Reading mutations in a minibinder against a DAHP synthase ferredoxin-like domain

The target is a DAHP synthase ferredoxin-like domain-containing protein from Paenibacillus: MMIVASNQKEELQAIVNILESEGLKVYTQRETHRTIIGMAGSIKPRLADLLSQMKGVENVIANSFAN

The starting design is a 94-residue minibinder: SKKGYVFVPDHDNNLIEVYHVPESEIENVKDFKPILVVRVDPDSRETTLERADDKLLEKGEKKADLLYDVAKFIVRFYFLGKINGFEAFFIEPQ

This is the structural model for those sequences.
């Protein structure tokens, strides 16, 4: 699973804090216009909905096949 | 069926191909031309854009940039052994 997020440090930290509080290990990669956040597996639909509504989250990309 | 973006790793050549295809054609992506090709150097971990569809660049600079950033993450994160078991991703158009 991946999250496409803004480069705002406080917004990114809030996203990462929620994911780590769920026991997920996350990887981040900062780009010029955005940060990509990735993790293994999938998250509960309720958590995905929460993340998609958070400030700075542009997209939540689920692994829809092969995984 | 709606079209989306499919990211297909080629581990033998250290690259990701990105296709824009209907969801029904995911298993047949090789019948299509890729719209982006991104290579990673396994030693330096530098990524390069080897190919891009000119229409993607002309009409959707923000979308081309997004797809390139996602492809770079996939090669660095999944391809170089951070997370196993991913062969393709489907991202619906926005």

Every structure and binding outcome here is computed, not measured.

The binder lays its second helix across the target's strands. Its Val70, Phe73 and Ile74 gather around target Met2, and Phe73 and Phe77 meet target Tyr27. Binder Leu66 rests on target Val4 and Arg34, while Asp69 and Lys72 form salt bridges with target Arg34 and Glu31, respectively. From the binder's fifth strand, Phe89 reaches target Met2 and Asn63, and Ile91 meets target Ile61. Each mutant is made from the baseline, the best binder so far.

1. Problem: Do you expect leucine 66 to tyrosine with aspartate 69 to tyrosine to push affinity up or down? Solution: Far down, by prediction. Leu66 had covered target Val4 and Arg34, and Asp69 had paired with that arginine. The mutant cannot be reliably placed on the target. Added bulk and lost charge are plausible causes, but the mutations cannot be judged separately. The starting design remains the baseline.

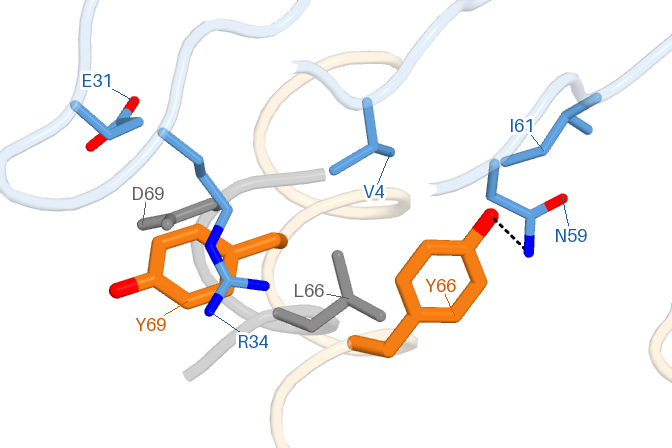
Tyrosines at binder positions 66 and 69 near target Val4, Glu31 and Arg34, with old side chains gray, new ones orange and target residues blue. These views use one predicted model apiece and draw its polar contacts as dashes; the text goes by what most predictions agree on, which may be fewer bonds.

2. Problem: Relative to the baseline, would phenylalanine 90 to methionine be expected to raise or lower binding? Solution: Neither, most likely. On the fifth strand, Phe90 grazes target Ser64 and Phe65, whereas flexible Met90 settles against target Asn59 and Ile61. Binder Glu87 also gains a backbone hydrogen bond with target Ser64. The new contacts bring no evident benefit, and the mutation is not kept.

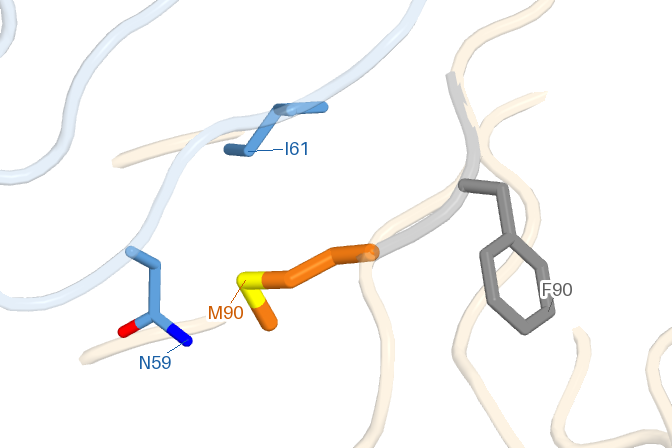
Phenylalanine 90 to methionine near target Asn59 and Ile61, with the old binder laid onto the new pose.

3. Problem: Would aspartate 65 to glutamate with alanine 88 to valine improve on the baseline? Solution: Yes, a predicted improvement. Binder Asp65 only brushes target Arg34, but the longer glutamate forms a salt bridge with it and hydrogen-bonds to target His33. In a binder loop, Val88 presses on target Phe65, which alanine hardly reached. Binder Tyr78 and Ile83 also gain packing. Extra reach at either position could explain the gain, and both mutations enter the baseline.

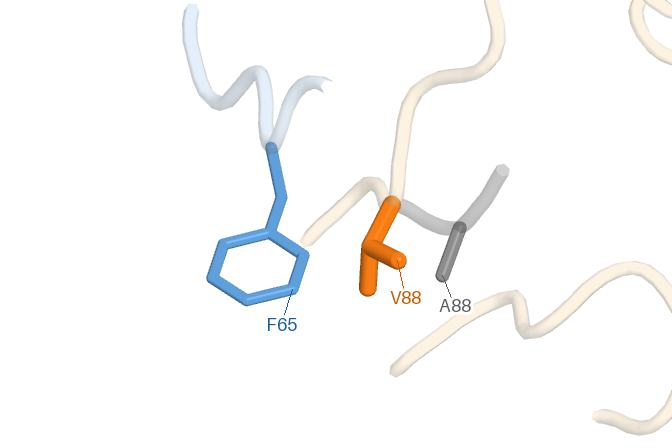
Alanine 88 to valine beside target Phe65.

4. Problem: After phenylalanine 90 to tyrosine, how well is the binder predicted to bind? Solution: Probably better than before. Phe90 skims target Ile61, and Tyr90 touches Ile61 and Ala62 just as lightly. Tyrosine's hydroxyl may suit a partly exposed site, but the contacts do not explain the gain. This mutant becomes the baseline.

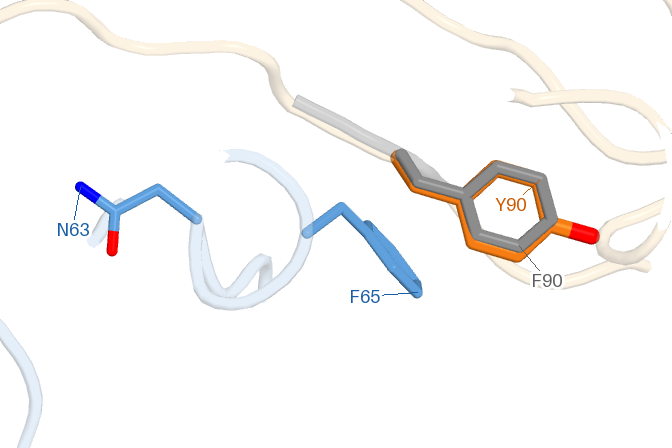
Phenylalanine 90 to tyrosine near target Asn63 and Phe65.

5. Problem: With valine 88 to leucine, is modelled binding tightened or loosened? Solution: Loosened, by the look of it. In the baseline, Val88 lies lightly against target Asn63, Phe65 and Ala66. Leu88 makes a backbone hydrogen bond with target Ser64, but neighboring binder Glu87 loses its hydrogen bond and packing with target Asn63. The longer side chain may shift the loop unfavorably. Valine stays.

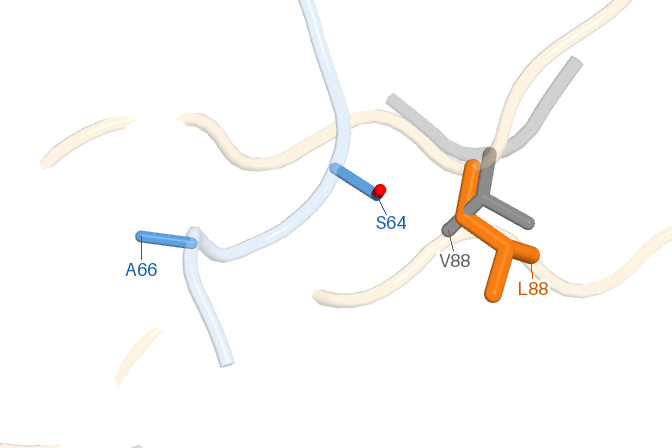
Valine 88 to leucine near target Ser64 and Ala66.

6. Problem: What is your view of tyrosine 78 to serine with phenylalanine 89 to tyrosine: affinity up or down? Solution: Sharply down, in the prediction. Helical Tyr78 packs against target Met2 and hydrogen-bonds to the backbone of target Met1 and Met39, while little serine holds no lasting contact. Phe89 nestles among target Met1, Met2, Ile61 and Asn63, whereas Tyr89 merely grazes the last two. Both positions give up Met2, so either could be responsible. Neither mutation is kept.

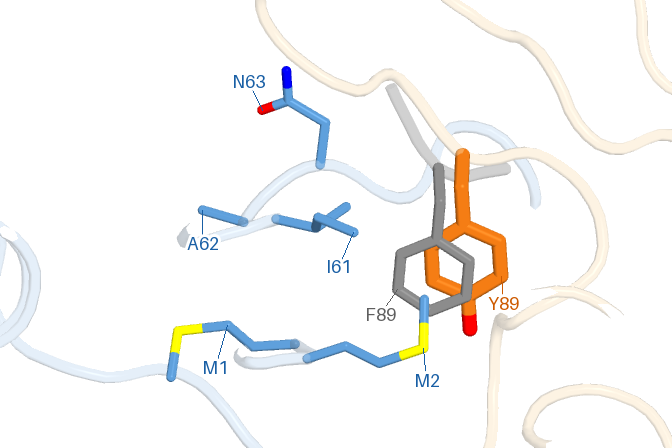
Phenylalanine 89 to tyrosine near target Met1, Met2, Ile61 and Asn63.

7. Problem: Should leucine 80 to lysine raise or lower binding compared with the baseline? Solution: Lower it, the prediction suggests. Neither side chain at this helical position keeps contact with the target. Elsewhere, binder Lys82 gains a backbone hydrogen bond to target Tyr27, and Val70 loses touch with target Ile61. The effect is presumably indirect, perhaps through the binder's own packing. Leucine stays.

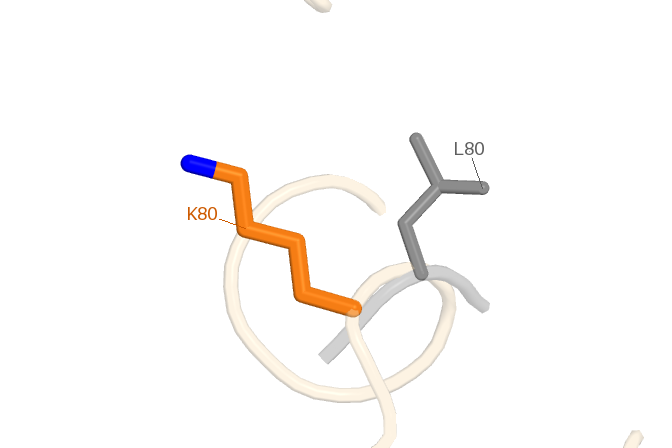
Leucine 80 to lysine, with no target residue close enough to be drawn.

8. Problem: Would exchanging the baseline for the phenylalanine 73 to leucine mutant give a better binder? Solution: No, a large predicted setback. Phe73 spreads across target Met2, Tyr27, Thr28, Gln29, Ile36 and Gly38. With leucine, no dependable binding arrangement emerges. A broad, flat ring seems to cover this stretch of sheet better than a smaller, branched side chain can. The baseline stands.

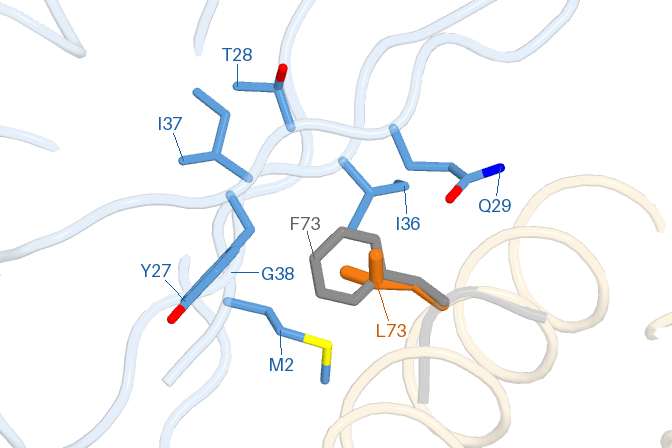
Phenylalanine 73 to leucine among target Met2, Tyr27, Gln29 and Ile36.

9. Problem: How well should the binder bind after arginine 76 to histidine? Solution: About as well as before, as computed. On the helix, Arg76 just brushes target Gln29. His76 hydrogen-bonds to it, and binder Phe77 now packs against it too. An exposed hydrogen bond competes with water, which may be why it adds so little. The mutation is not carried forward.

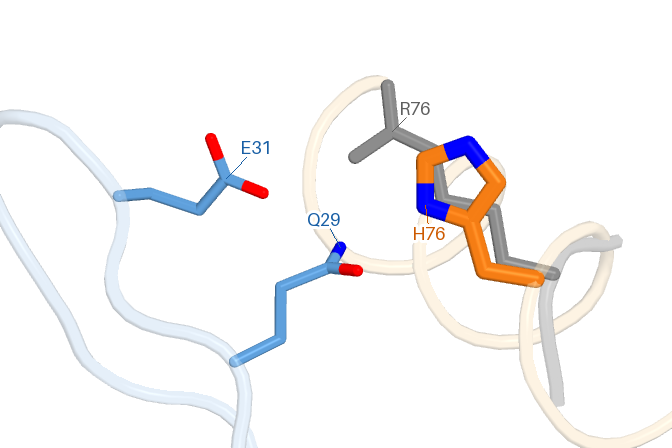
Arginine 76 to histidine near target Gln29 and Glu31.

10. Problem: Does phenylalanine 77 to methionine tighten or loosen predicted binding? Solution: It appears to loosen it greatly. Both side chains lie against target Tyr27, but other contacts disappear: binder Val70 with target Ile61, Phe73 with target Thr28, and the Tyr78 hydrogen bond to target Met1. A rigid ring on Tyr27 may seat the helix in a way flexible methionine cannot. Phenylalanine stays.

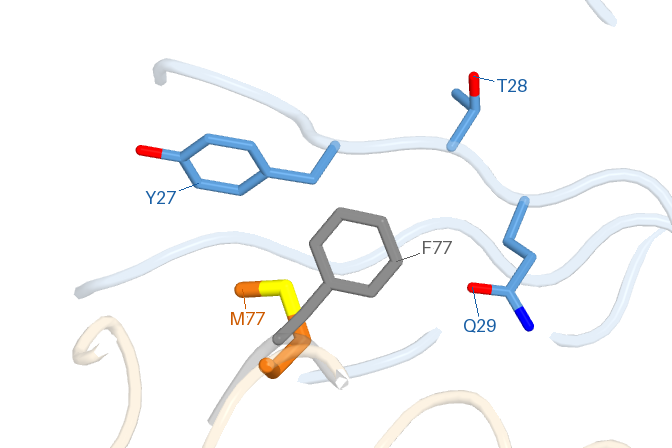
Phenylalanine 77 to methionine near target Tyr27, Thr28 and Gln29.

11. Problem: Which way would you say lysine 72 to glutamate moves affinity? Solution: The prediction puts it far down. Lys72 forms a salt bridge with target Glu31. Glu72 finds a hydrogen bond to target Gln29 but sets its negative charge beside Glu31, and binder Glu65 loses its hold on target His33. Turning attraction into repulsion is the likely cost. The baseline is unchanged.

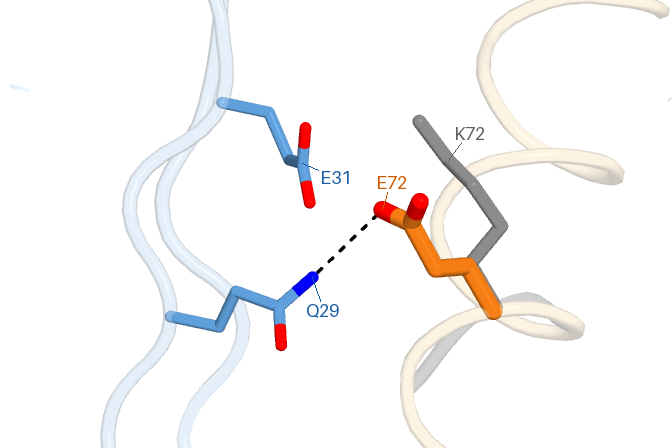
Lysine 72 to glutamate near target Gln29 and Glu31.

12. Problem: Against the baseline, would phenylalanine 73 to leucine with glutamate 87 to glutamine be expected to raise or lower binding? Solution: Lower it steeply, most likely. The baseline has Phe73 spanning the target's sheet and loop residue Glu87 hydrogen-bonding to target Asn63. The mutant has no trustworthy docked position. Leu73 alone did the same, so glutamine evidently offers no rescue. Both mutations are dropped.

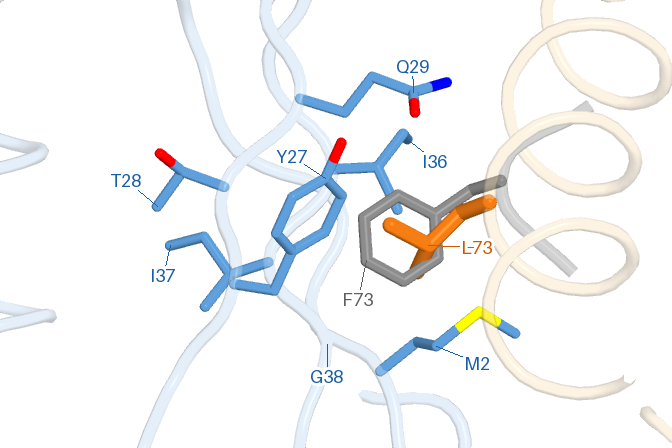
Phenylalanine 73 to leucine beside target Met2, Tyr27, Ile36 and Gly38.

13. Problem: Would glutamate 23 to phenylalanine with tyrosine 90 to leucine be a step up from the baseline? Solution: No, a major setback in predicted binding. Position 23, in a loop, makes no stable target contact either way. Tyr90 skims target Ile61 and Ala62, Leu90 only Ile61. Binder Phe73 gains target Ile37, while Phe89 loses target Ile61. Strand 5 may be seated less well, but these small shifts cannot assign blame. Neither mutation is kept.

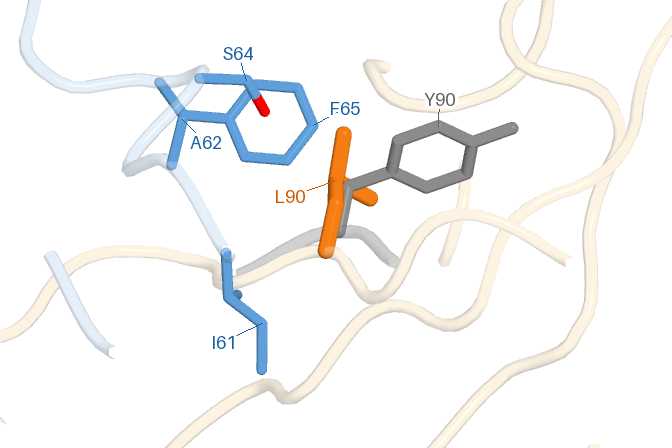
Tyrosine 90 to leucine near target Ile61, Ala62, Ser64 and Phe65.

14. Problem: After glutamate 23 to phenylalanine with phenylalanine 89 to leucine, how does binding compare? Solution: It is predicted to be weaker. Position 23 again stays clear of the target. Phe89 reaches target Met1, Met2, Ile61 and Asn63, but Leu89 retains only Ile61, and binder Glu87 lets go of target Asn63. Leucine probably underfills the site, although Phe23 may contribute indirectly. The baseline holds.

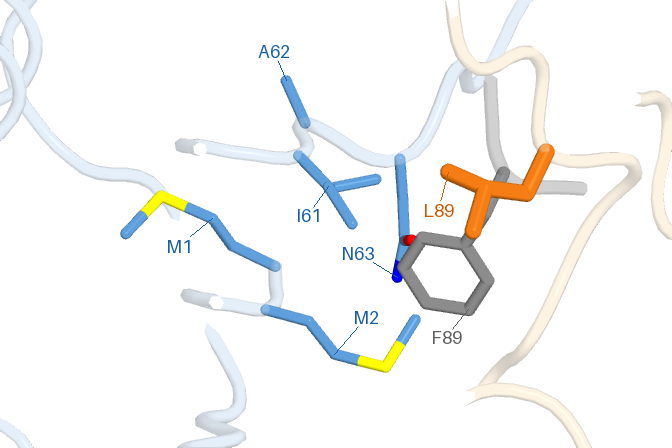
Phenylalanine 89 to leucine near target Met1, Met2, Ile61 and Asn63.

15. Problem: With valine 70 to isoleucine and isoleucine 91 to leucine, is binding tighter or looser? Solution: Tighter, according to the prediction. Ile70 keeps valine's contacts with target Met2 and Ile61 and extends to Val4. Leu91 keeps target Ile61 and adds Asn59. Binder Tyr90 gains a backbone hydrogen bond with target Ala62 and Phe73 reaches target Ile37, although Glu87 releases target Asn63. Together the mutations seem to fill the hydrophobic patch more snugly, and both join the baseline.

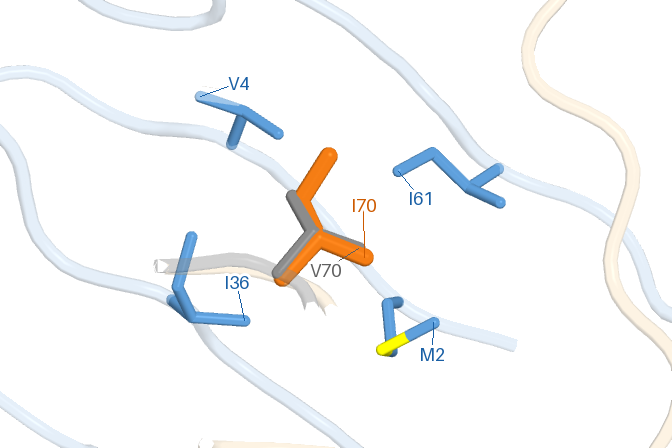
Valine 70 to isoleucine among target Met2, Val4, Ile36 and Ile61.

16. Problem: On this baseline, do you think phenylalanine 73 to leucine with glutamate 87 to glutamine sends affinity up or down? Solution: Down, as modelled. This time the mutant can be placed, and Leu73 keeps much of the ring's footprint but misses target Tyr27 and Thr28. Gln87 hydrogen-bonds to target Asn63, where Glu87 had no lasting contact. That bond apparently cannot repay the missing ring, and neither mutation is adopted.

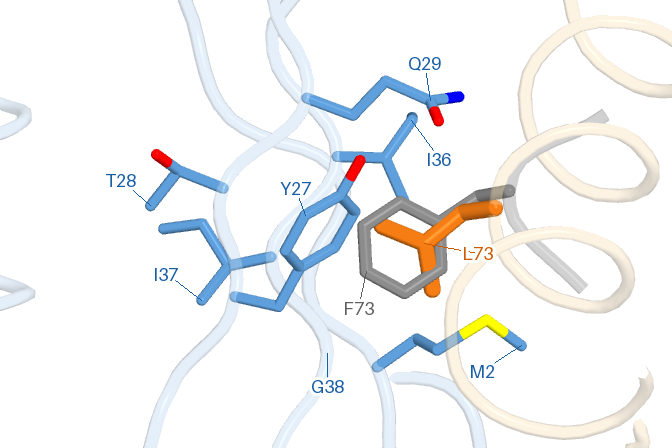
Phenylalanine 73 to leucine near target Met2, Tyr27, Thr28 and Ile37.

17. Problem: Relative to the baseline, should glutamate 23 to aspartate with phenylalanine 77 to methionine raise or lower binding? Solution: Lower it, by prediction. Neither acid at position 23 engages the target. Phe77 rests on target Tyr27, whereas Met77 only grazes Tyr27, Thr28 and Gln29, and binder Tyr90 loses its backbone bond with target Ala62. Methionine is the likelier cause, given its earlier result alone. The baseline stays.

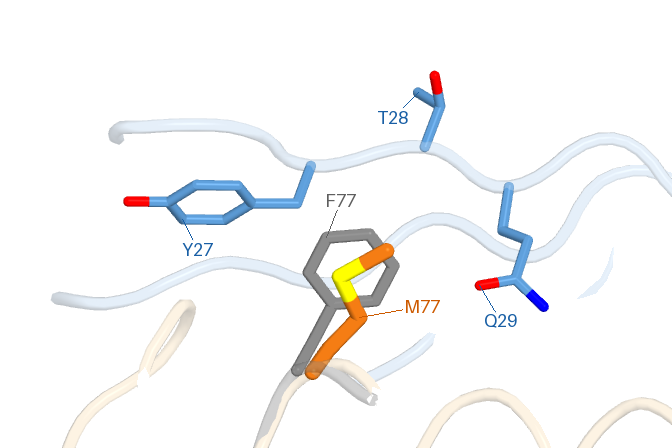
Phenylalanine 77 to methionine beside target Tyr27, Thr28 and Gln29.

The best design overall is mutant 15: SKKGYVFVPDHDNNLIEVYHVPESEIENVKDFKPILVVRVDPDSRETTLERADDKLLEKGEKKAELLYDIAKFIVRFYFLGKINGFEVFYLEPQ

It carries Glu65, Ile70, Val88, Tyr90 and Leu91. Its modelled interface is confident, and its predicted binding is far better than the starting design's.

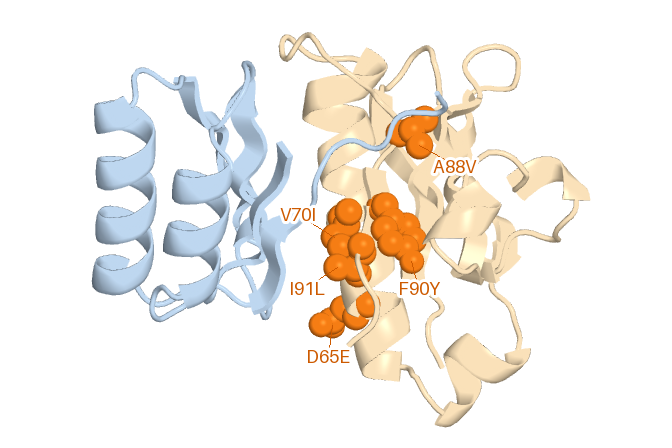
The whole final complex, with the target pale blue, the binder pale orange and side chains that differ from the start as orange spheres.

The predictions favor broad aromatic cover of this target's strands: binder Phe73 across target Met2, Tyr27 and Ile36, and Phe77 on Tyr27. Binder Tyr78 and Phe89 also appear worth keeping around target Met2, though they were changed only in paired mutations. Ile70 and Leu91 together supply aliphatic packing along target Val4, Asn59 and Ile61.

At the edges, the predictions favor a positive residue at binder position 72 facing target Glu31, and acids at 65 and 69 facing target Arg34. Binder position 88 prefers valine to leucine, and 90 does best with tyrosine, for unclear reasons. They argue against leucine at 73, methionine at 77, an acid at 72, paired tyrosines at 66 and 69, and lysine at 80, even though that position lies away from the target. An added hydrogen bond alone is no assurance of better predicted binding.